User: What surface does this nanobody cover on its target, a DinB family protein from Deinococcus?

Target: MFMSAATLVYSQSPIPEIALCMDTLFGPPPATLQLLLDDPAEHDFPCAERLLSGLTPQQAVTVPPGLSHSIAAILAHMHANVAFNLGLIGSADPLSFQPPENPWPSVSAEEWPHLAQAFLADLARLGQVGQDAQELARTLYPATADEPGWTVGYKLAASVAKHNAYHFGQIALIRQLIGA

Starting nanobody: QVQLVESGGGSVQAGGSLRLSCAASGSTDYIYAMGWFRQAPGKEREGVAALTVGSGSTYYANSVKGRFTVSLDNAKNTVYLQMNSLKPEDTALYYCAARFWDSGGAFFAYGYNYWGQGTQVTVSA

Predicted structure:
């Protein structure tokens, strides 16, 4: 987490207690955020659609020897995060919008094509939010004396783009392992 | 699926020390971070300290920095809160909490999926 210099906190004041809040964290500009979420020019690695293409349902749900998760389980985990963030930024009360309790939903072979489609669709919806500089600058979580504020743009960069990149690397590696 | 059990609470005079423990069981492999929260009578629950399991990064409320230390024993799935130089203002019910997601600031309570029942800490003047 990148933090601005912490401001002073006054616990005792001759006027009603004044607490200095920490800074608000901002994300990158829209073009950079779009690239980080999903890069259609495929700099350095495949875009999401190509990375998920060409997998049979059975390939997707098979846990390779020695590993803990199938490609489908990893994608379901990523999708739970994407869907949560999409709902969160559209929520009237982000402070009460709870993350999913099951970080690793089960996925059957029959469910794989729908999961892959749903992930790509929701990622594209986040990409559309990523084009709106005013929305990206909107405060999602207000700053407090102890915690920096988060904008929508910061949340998407820190919680979605970074998280997806990590797991896309895992998916790409599993594809090589299984010859897909 | 995660159960959290706090222990180590009690009464101590100002300036004293206590160590709280939080034993985690169940689906603990998926825990991203552990946090300590507290609630004093008539006050809202507040974050105290938190630790990211993988990186070991720690976070502290300004009111406890330099006095409290959070640590993890991975082998025991147990998080500790070492509380030194205790003040009467530290009197509260202390909760351990676990989160599976990096879904907000370290002390954003709604980001924590599982909670213990709490352990009482009382600091006498």
């Amino acid at each position: 987490m990148f933090m601005s210099a912490a401001t002073l906190v006054y616990s005792q004041s001759p006027i009603p207690e004044i607490a200095l809040c920490m800074d608000t964290l901002f994300g990158p500009p829209p073009a950079t955020l779009q690239l980080l979420l999903d890069d259609p020019a495929e700099h350095d690695f495949p875009c999401a659609e190509r990375l998920l293409s060409g997998l049979t349902p059975q390939q997707a749900v098979t846990v390779p020897p020695g590993l803990s998760h199938s490609i489908a389980a990893i994608l379901a985990h990523m999708h739970a995060n994407v869907a949560f963030n999409l709902g969160l930024i559209g929520s009237a009360d982000p402070l009460s919008f709870q993350p999913p309790e099951n970080p690793w939903p089960s996925v059957s072979a029959e469910e794989w094509p729908h999961l892959a489609q749903a992930f790509l669709a929701d990622l594209a919806r986040l990409g559309q939010v990523g084009q709106d500089a005013q929305e990206l600058a909107r405060t999602l979580y207000p700053a407090t004396a102890d915690e920096p504020g988060w904008t929508v743009g910061y949340k998407l960069a820190a919680s979605v783009a970074k998280h997806n990149a990590y797991h896309f690397g895992q998916i790409a590696l599993i594809r090589q392992l299984i010859g897909a | 699926q995660v159960q959290l059990v706090e222990s180590g609470g009690g009464s101590v005079q100002a300036g004293g020390s206590l160590r709280l423990s939080c034993a985690a069981s169940g689906s603990t492999d998926y825990i991203y971070a552990m946090g300590w929260f507290r609630q004093a009578p008539g006050k809202e629950r507040e974050g105290v300290a938190a630790l990211t399991v993988g990186s070991g990064s720690t976070y502290y409320a300004n009111s406890v920095k330099g006095r409290f230390t959070v640590s993890l024993d991975n082998a025991k799935n147990t998080v500790y809160l070492q509380m030194n130089s205790l003040k009467p203002e530290d009197t509260a019910l202390y909760y351990c909490a676990a989160r599976f997601w990096d879904s907000g600031g370290a002390f954003f309570a709604y980001g924590y999926n599982y909670w213990g029942q709490g352990t009482q800490v009382t600091v006498s003047a």

Reply: It covers a patch of helices and loops. The target's helices supply His77, Ala80, Asn81, Phe84, Leu95 and Lys155, alongside a proline-rich loop from Phe97 to Trp104 and another spanning Tyr141 to Trp150. The binder reaches them mainly through CDR3. Numbering is sequential along each chain and follows no antibody scheme.

The structures and every shift in binding are computed, with no measurement to confirm them. Each trial is compared with the template, the best design so far.

User: What does G105P do in the first trial?

Reply: Predicted binding is far stronger. The binder's Gly105 only grazes target Glu147 and Trp150, whereas proline rests against both and against Tyr141. Binder Ser103 also gains contact with target Pro99. The ring probably fills spare room beside the aromatic residues and may stiffen CDR3. This design becomes the template.

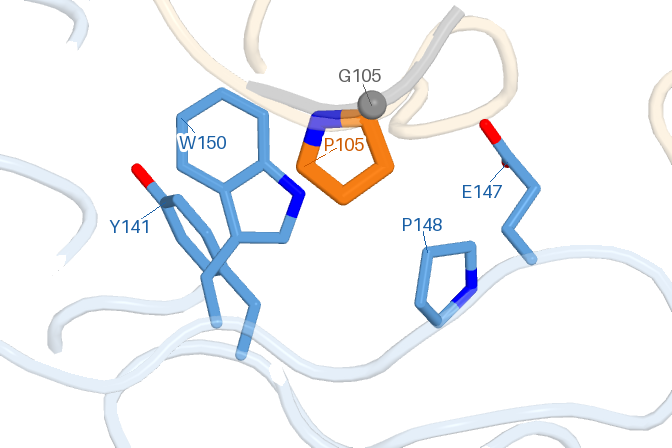
G105P, with the old side chain gray, the new one orange, and target Tyr141, Glu147, Pro148 and Trp150 blue. Throughout, dashed lines are the polar contacts of just the one model drawn; the text goes by what most predictions agree on, which may be fewer bonds.

User: What about another proline, Y110P?

Reply: Predicted affinity is about the same. Tyrosine lies against target Leu95 and Ser96, while proline only brushes Leu95, Gln98 and Pro99. The aromatic ring therefore seems dispensable, though the template stays as it is.

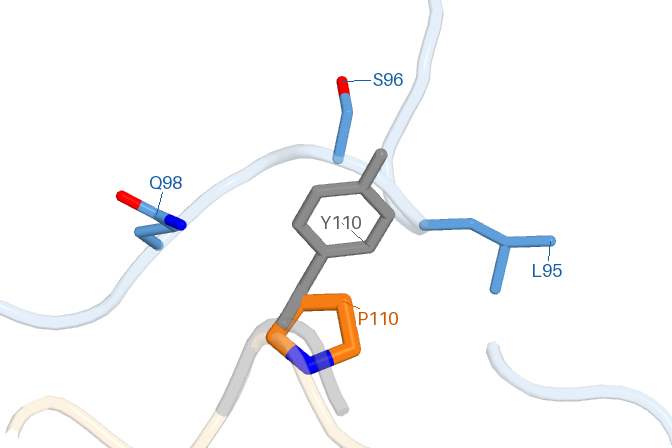
Y110P beside target Leu95, Ser96 and Gln98.

User: And A106K?

Reply: Predicted binding hardly changes, so alanine stays. Either residue makes a backbone hydrogen bond to target Glu147, and binder Phe107 gains contact with target Asp146. Lysine forms no salt bridge with these acids, which suggests that the backbone does the work here.

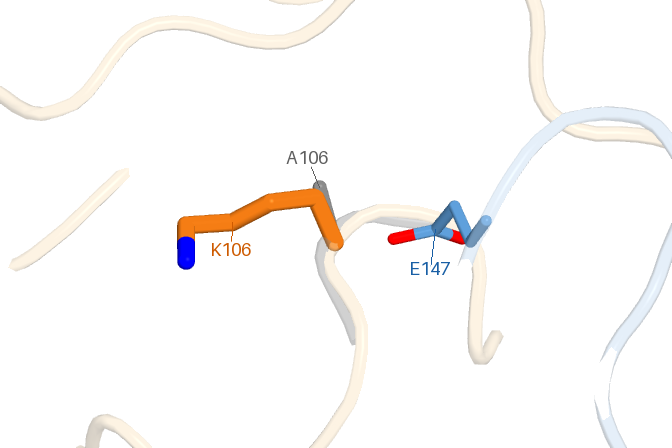
A106K next to target Glu147.

User: How do F100L, S103G and Y110G fare together?

Reply: Predicted affinity is higher, and all three enter the template. Binder Leu100 touches target Glu101 and Pro103, where phenylalanine in the previous template meets only Pro103. Binder Gly103 keeps the backbone hydrogen bond to target Lys155, but gives up serine's bond to Tyr141 and its contacts with Phe84 and Pro99. Binder Gly110 loses tyrosine's packing against target Leu95 and Ser96.

These mostly lost contacts do not explain the gain. Smaller residues may let the loop settle more comfortably, but no single mutation can take the credit.

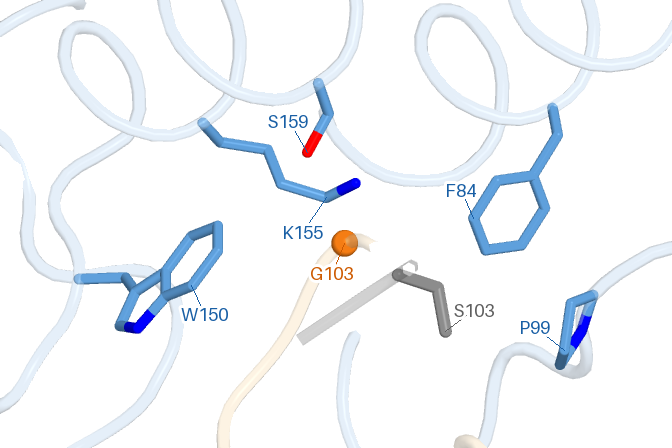
S103G among target Phe84, Pro99, Trp150, Lys155 and Ser159.

User: What happens with G103S and N113D?

Reply: The pair makes predicted binding far weaker and is dropped. Serine regains target Phe84 and Tyr141, while the backbone bond to target Lys155 passes to binder Asp102. At binder position 113, aspartate loses asparagine's hydrogen bond to the backbone of target Pro99. Its side chain cannot donate to a carbonyl as an amide can, a plausible cost that this trial does not isolate.

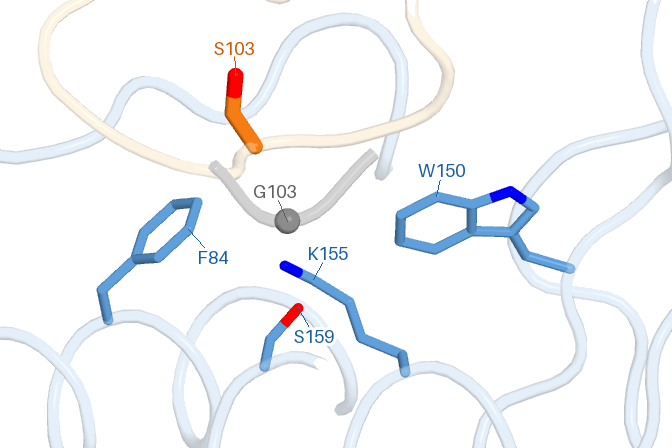
G103S with target Phe84, Trp150, Lys155 and Ser159.

User: What about G103W, P105L and G110A?

Reply: Predicted affinity is far lower, so the template stands. Tryptophan contacts target Phe84, Leu95, Pro99 and Tyr141, and its backbone bonds to Tyr141 instead of Lys155. Leucine loses proline's contact with target Trp150, alanine meets target Ser96, and binder Asn113 loses its bond to target Pro99. The added bulk may displace the loop, outweighing the new packing.

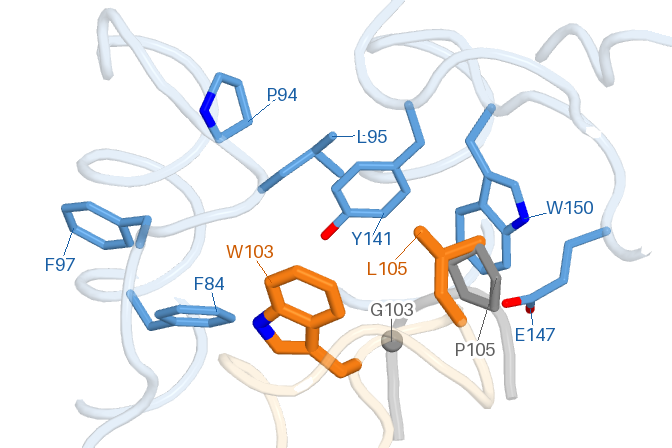
G103W and P105L near target Phe84, Leu95, Tyr141, Glu147 and Trp150.

User: And the trial with L100P and Y112P?

Reply: Predicted binding is much weaker, and neither is kept. In the template, binder Leu100 rests on target Glu101 and Pro103, and binder Tyr112 skims target Gln98. The variant cannot be placed reliably, so its contacts are unknown. Proline restricts the backbone and removes its amide hydrogen, which might disrupt CDR3 at these positions.

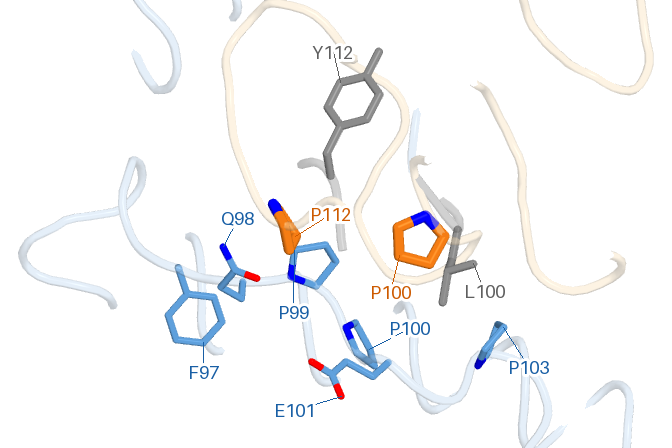
L100P and Y112P, overlaid on the template's pose, with target Phe97 through Glu101 and Pro103.

User: What do F107E and Y114H give?

Reply: They give far lower predicted affinity and are discarded. Binder Phe107 lies against target Glu147 and bonds to it through the backbone, while binder Tyr114 just reaches target Glu101. The variant's placement is too uncertain to show new contacts. Repulsion between the new glutamate and the target's acidic loop is one possible cause.

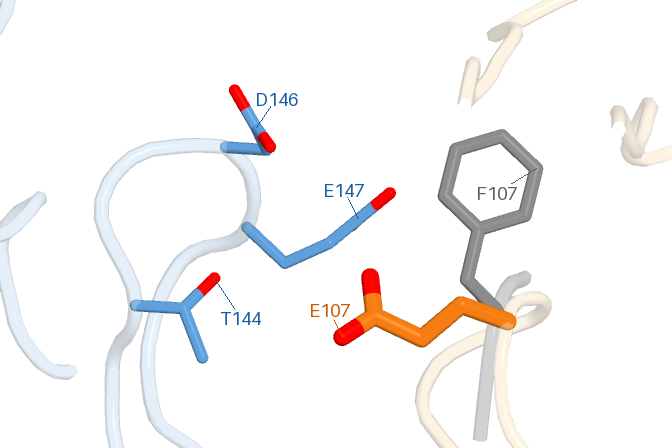
F107E beside target Thr144, Asp146 and Glu147.

User: How does A106Q compare?

Reply: Predicted binding is essentially unchanged, and alanine remains. Glutamine keeps the same backbone bond to target Glu147, as lysine does, again suggesting that this side chain matters little.

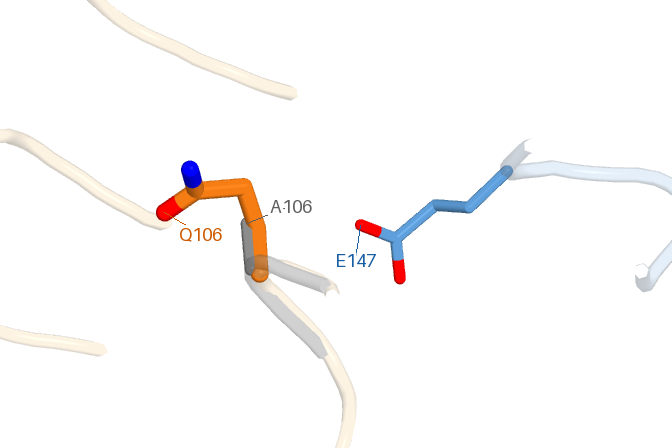
A106Q with target Glu147.

User: What about G103R with G110D?

Reply: Predicted affinity is lower, so both glycines stay. Arginine contacts target Phe84, Gln98 and Pro99 and hydrogen-bonds to Gln98 and the Phe97 backbone, while its own backbone switches from Lys155 to Tyr141. Aspartate, like glycine, makes only glancing contact near target Leu95.

Binder Asp102 gains bonds to target Lys155 and Ser159, but binder Trp101 loses its packing against target Pro100, and binder Asn113 its bond to target Pro99. The new interactions seem not to repay that disturbance.

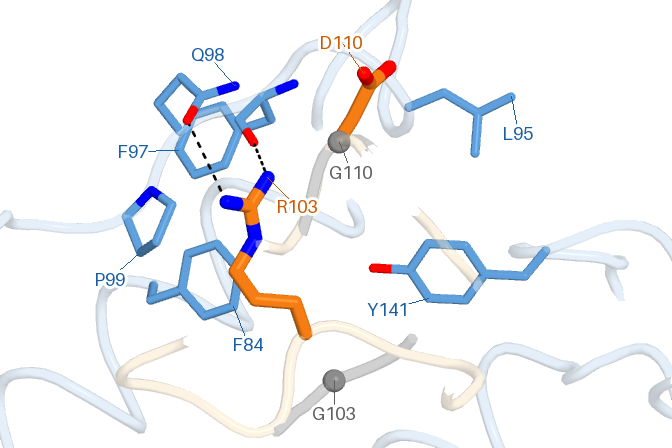
G103R and G110D, with the template overlaid on the new pose, near target Phe84, Leu95, Phe97, Gln98, Pro99 and Tyr141.

User: And G103L, F108L and G110A?

Reply: Together they leave predicted binding about level, and the template is unchanged. Binder Leu103 adds contact with target Phe84 and Pro99 while keeping the backbone bond to Lys155. Binder Leu108 meets target Leu95 and Tyr141 as phenylalanine does, and alanine reaches target Ser96. Binder position 103 can apparently accept some bulk when its backbone bond survives, at least in this combination.

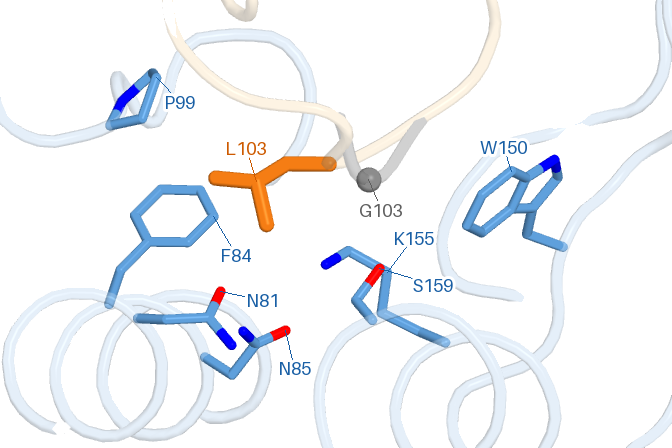
G103L among target Asn81, Phe84, Pro99, Trp150 and Lys155.

User: What do Y30F and L100V do?

Reply: Predicted affinity stays about the same, and neither is adopted. In CDR1, Phe30 keeps tyrosine's contacts with target Pro103 and Trp104, so the hydroxyl looks unnecessary. Valine retains target Pro103 but loses Glu101, which binder Asn113 and Tyr114 now engage, perhaps in compensation.

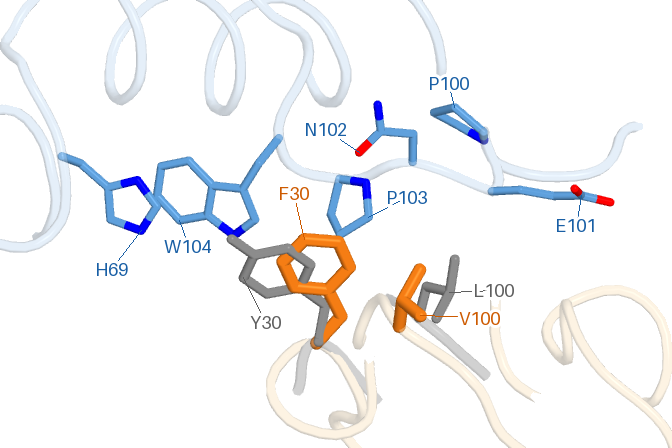
Y30F and L100V with target His69 and Pro100 through Trp104.

User: How does Y114R fare?

Reply: Predicted binding is far weaker, so tyrosine stays. Arginine forms a salt bridge with target Glu101, which tyrosine only grazes. Binder Asp102 gains another with target Lys155, and both it and binder Trp101 meet target Phe84. However, Trp101 loses target His77 and Ala80, and binder Leu100 loses target Pro103. The charge pairs probably come at the price of unseating the tryptophan.

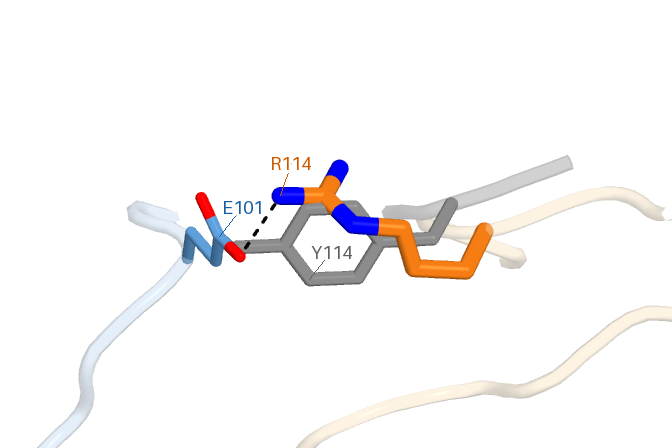
Y114R next to target Glu101.

User: And G111N?

Reply: There is no clear change in predicted affinity, and the mutation is not kept. Glycine brushes target Pro99, and asparagine extends that faint contact to Phe84 and Tyr141. A polar amide may have little to offer these largely nonpolar neighbours.

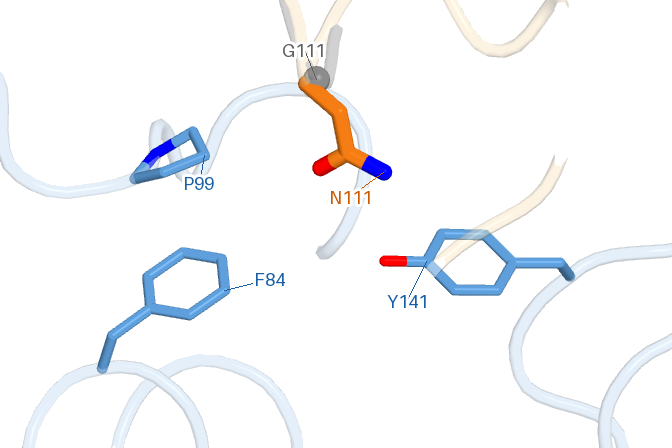
G111N near target Phe84, Pro99 and Tyr141.

User: What about F108V with G111L?

Reply: Predicted binding is stronger, and both join the template. Valine preserves phenylalanine's contacts with target Leu95 and Tyr141. Leucine settles against target Pro99 and Tyr141, where glycine offers almost nothing. Binder Gly110 gains a backbone-to-backbone hydrogen bond with target Leu95, and binder Tyr114 bonds to the backbone of target Glu101. Leucine plausibly suits this patch better than asparagine, and valine may make room for it, but their effects are not separated.

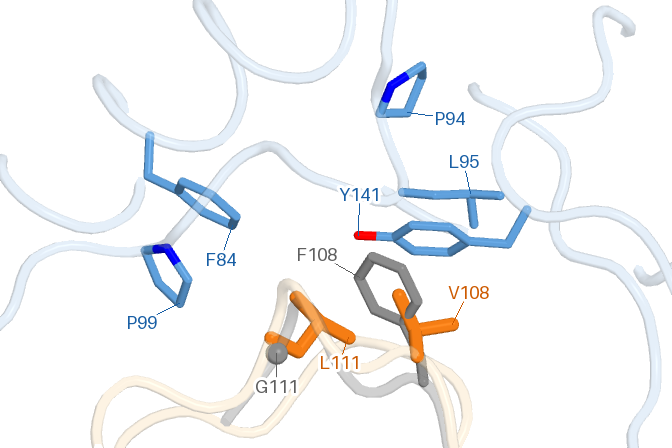
F108V and G111L among target Phe84, Pro94, Leu95, Pro99 and Tyr141.

User: What does Y30M do?

Reply: Predicted affinity holds roughly steady, so tyrosine is retained. Methionine keeps target Pro103 but loses Trp104, and binder Tyr114 loses its bond to target Glu101. Neither lost interaction appears essential.

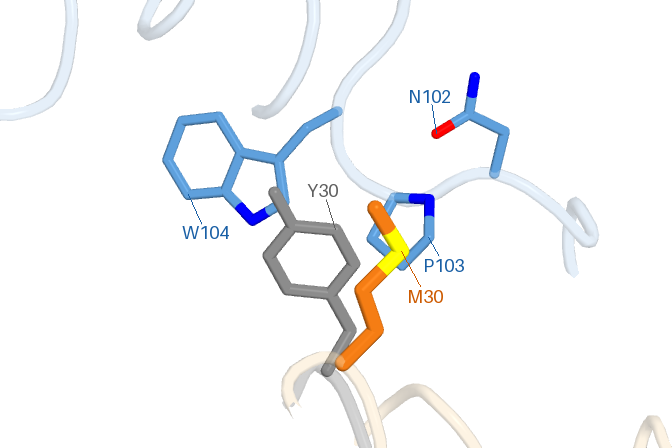
Y30M beside target Asn102, Pro103 and Trp104.

User: Which design is best overall?

Reply: It is the template carrying F100L, S103G, G105P, F108V, Y110G and G111L. Its predicted binding is far stronger than the starting nanobody's, and its interface is modelled with confidence.

Final nanobody: QVQLVESGGGSVQAGGSLRLSCAASGSTDYIYAMGWFRQAPGKEREGVAALTVGSGSTYYANSVKGRFTVSLDNAKNTVYLQMNSLKPEDTALYYCAARLWDGGPAFVAGLYNYWGQGTQVTVSA

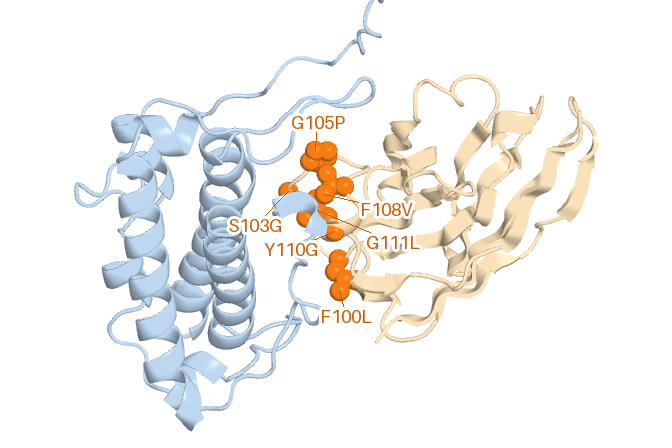
The whole final complex, with the target pale blue, the binder pale orange and the side chains that differ from the start as orange spheres.

User: So what does this target want from a binder?

Reply: The predictions favor compact, nonpolar packing from CDR3. Binder Pro105, against target Tyr141, Glu147 and Trp150, is the only gain traced to a single mutation. Binder Val108 and Leu111 are favored as a pair over target Leu95, Pro99 and Tyr141, and binder Leu100, Gly103 and Gly110 as a group. Binder Trp101, though never mutated, looks like the anchor between the target's helical His77, Ala80 and Asn81 and its proline-rich loop.

They also favor preserving hydrogen bonds from the binder's backbone at 103 to target Lys155, and from binder Asn113 to the backbone of target Pro99. The target's acidic loop is held by the binder's backbone at 106 and 107 and by framework Asn62. Binder positions 30 and 106 tolerate the substitutions tried.

The predictions argue against arginine at binder position 114. They also disfavor the combinations containing tryptophan or arginine at 103, aspartate at 113, prolines at 100 and 112, or glutamate at 107 with histidine at 114, although individual blame is uncertain. New contacts appear to help most when they leave the existing fit intact.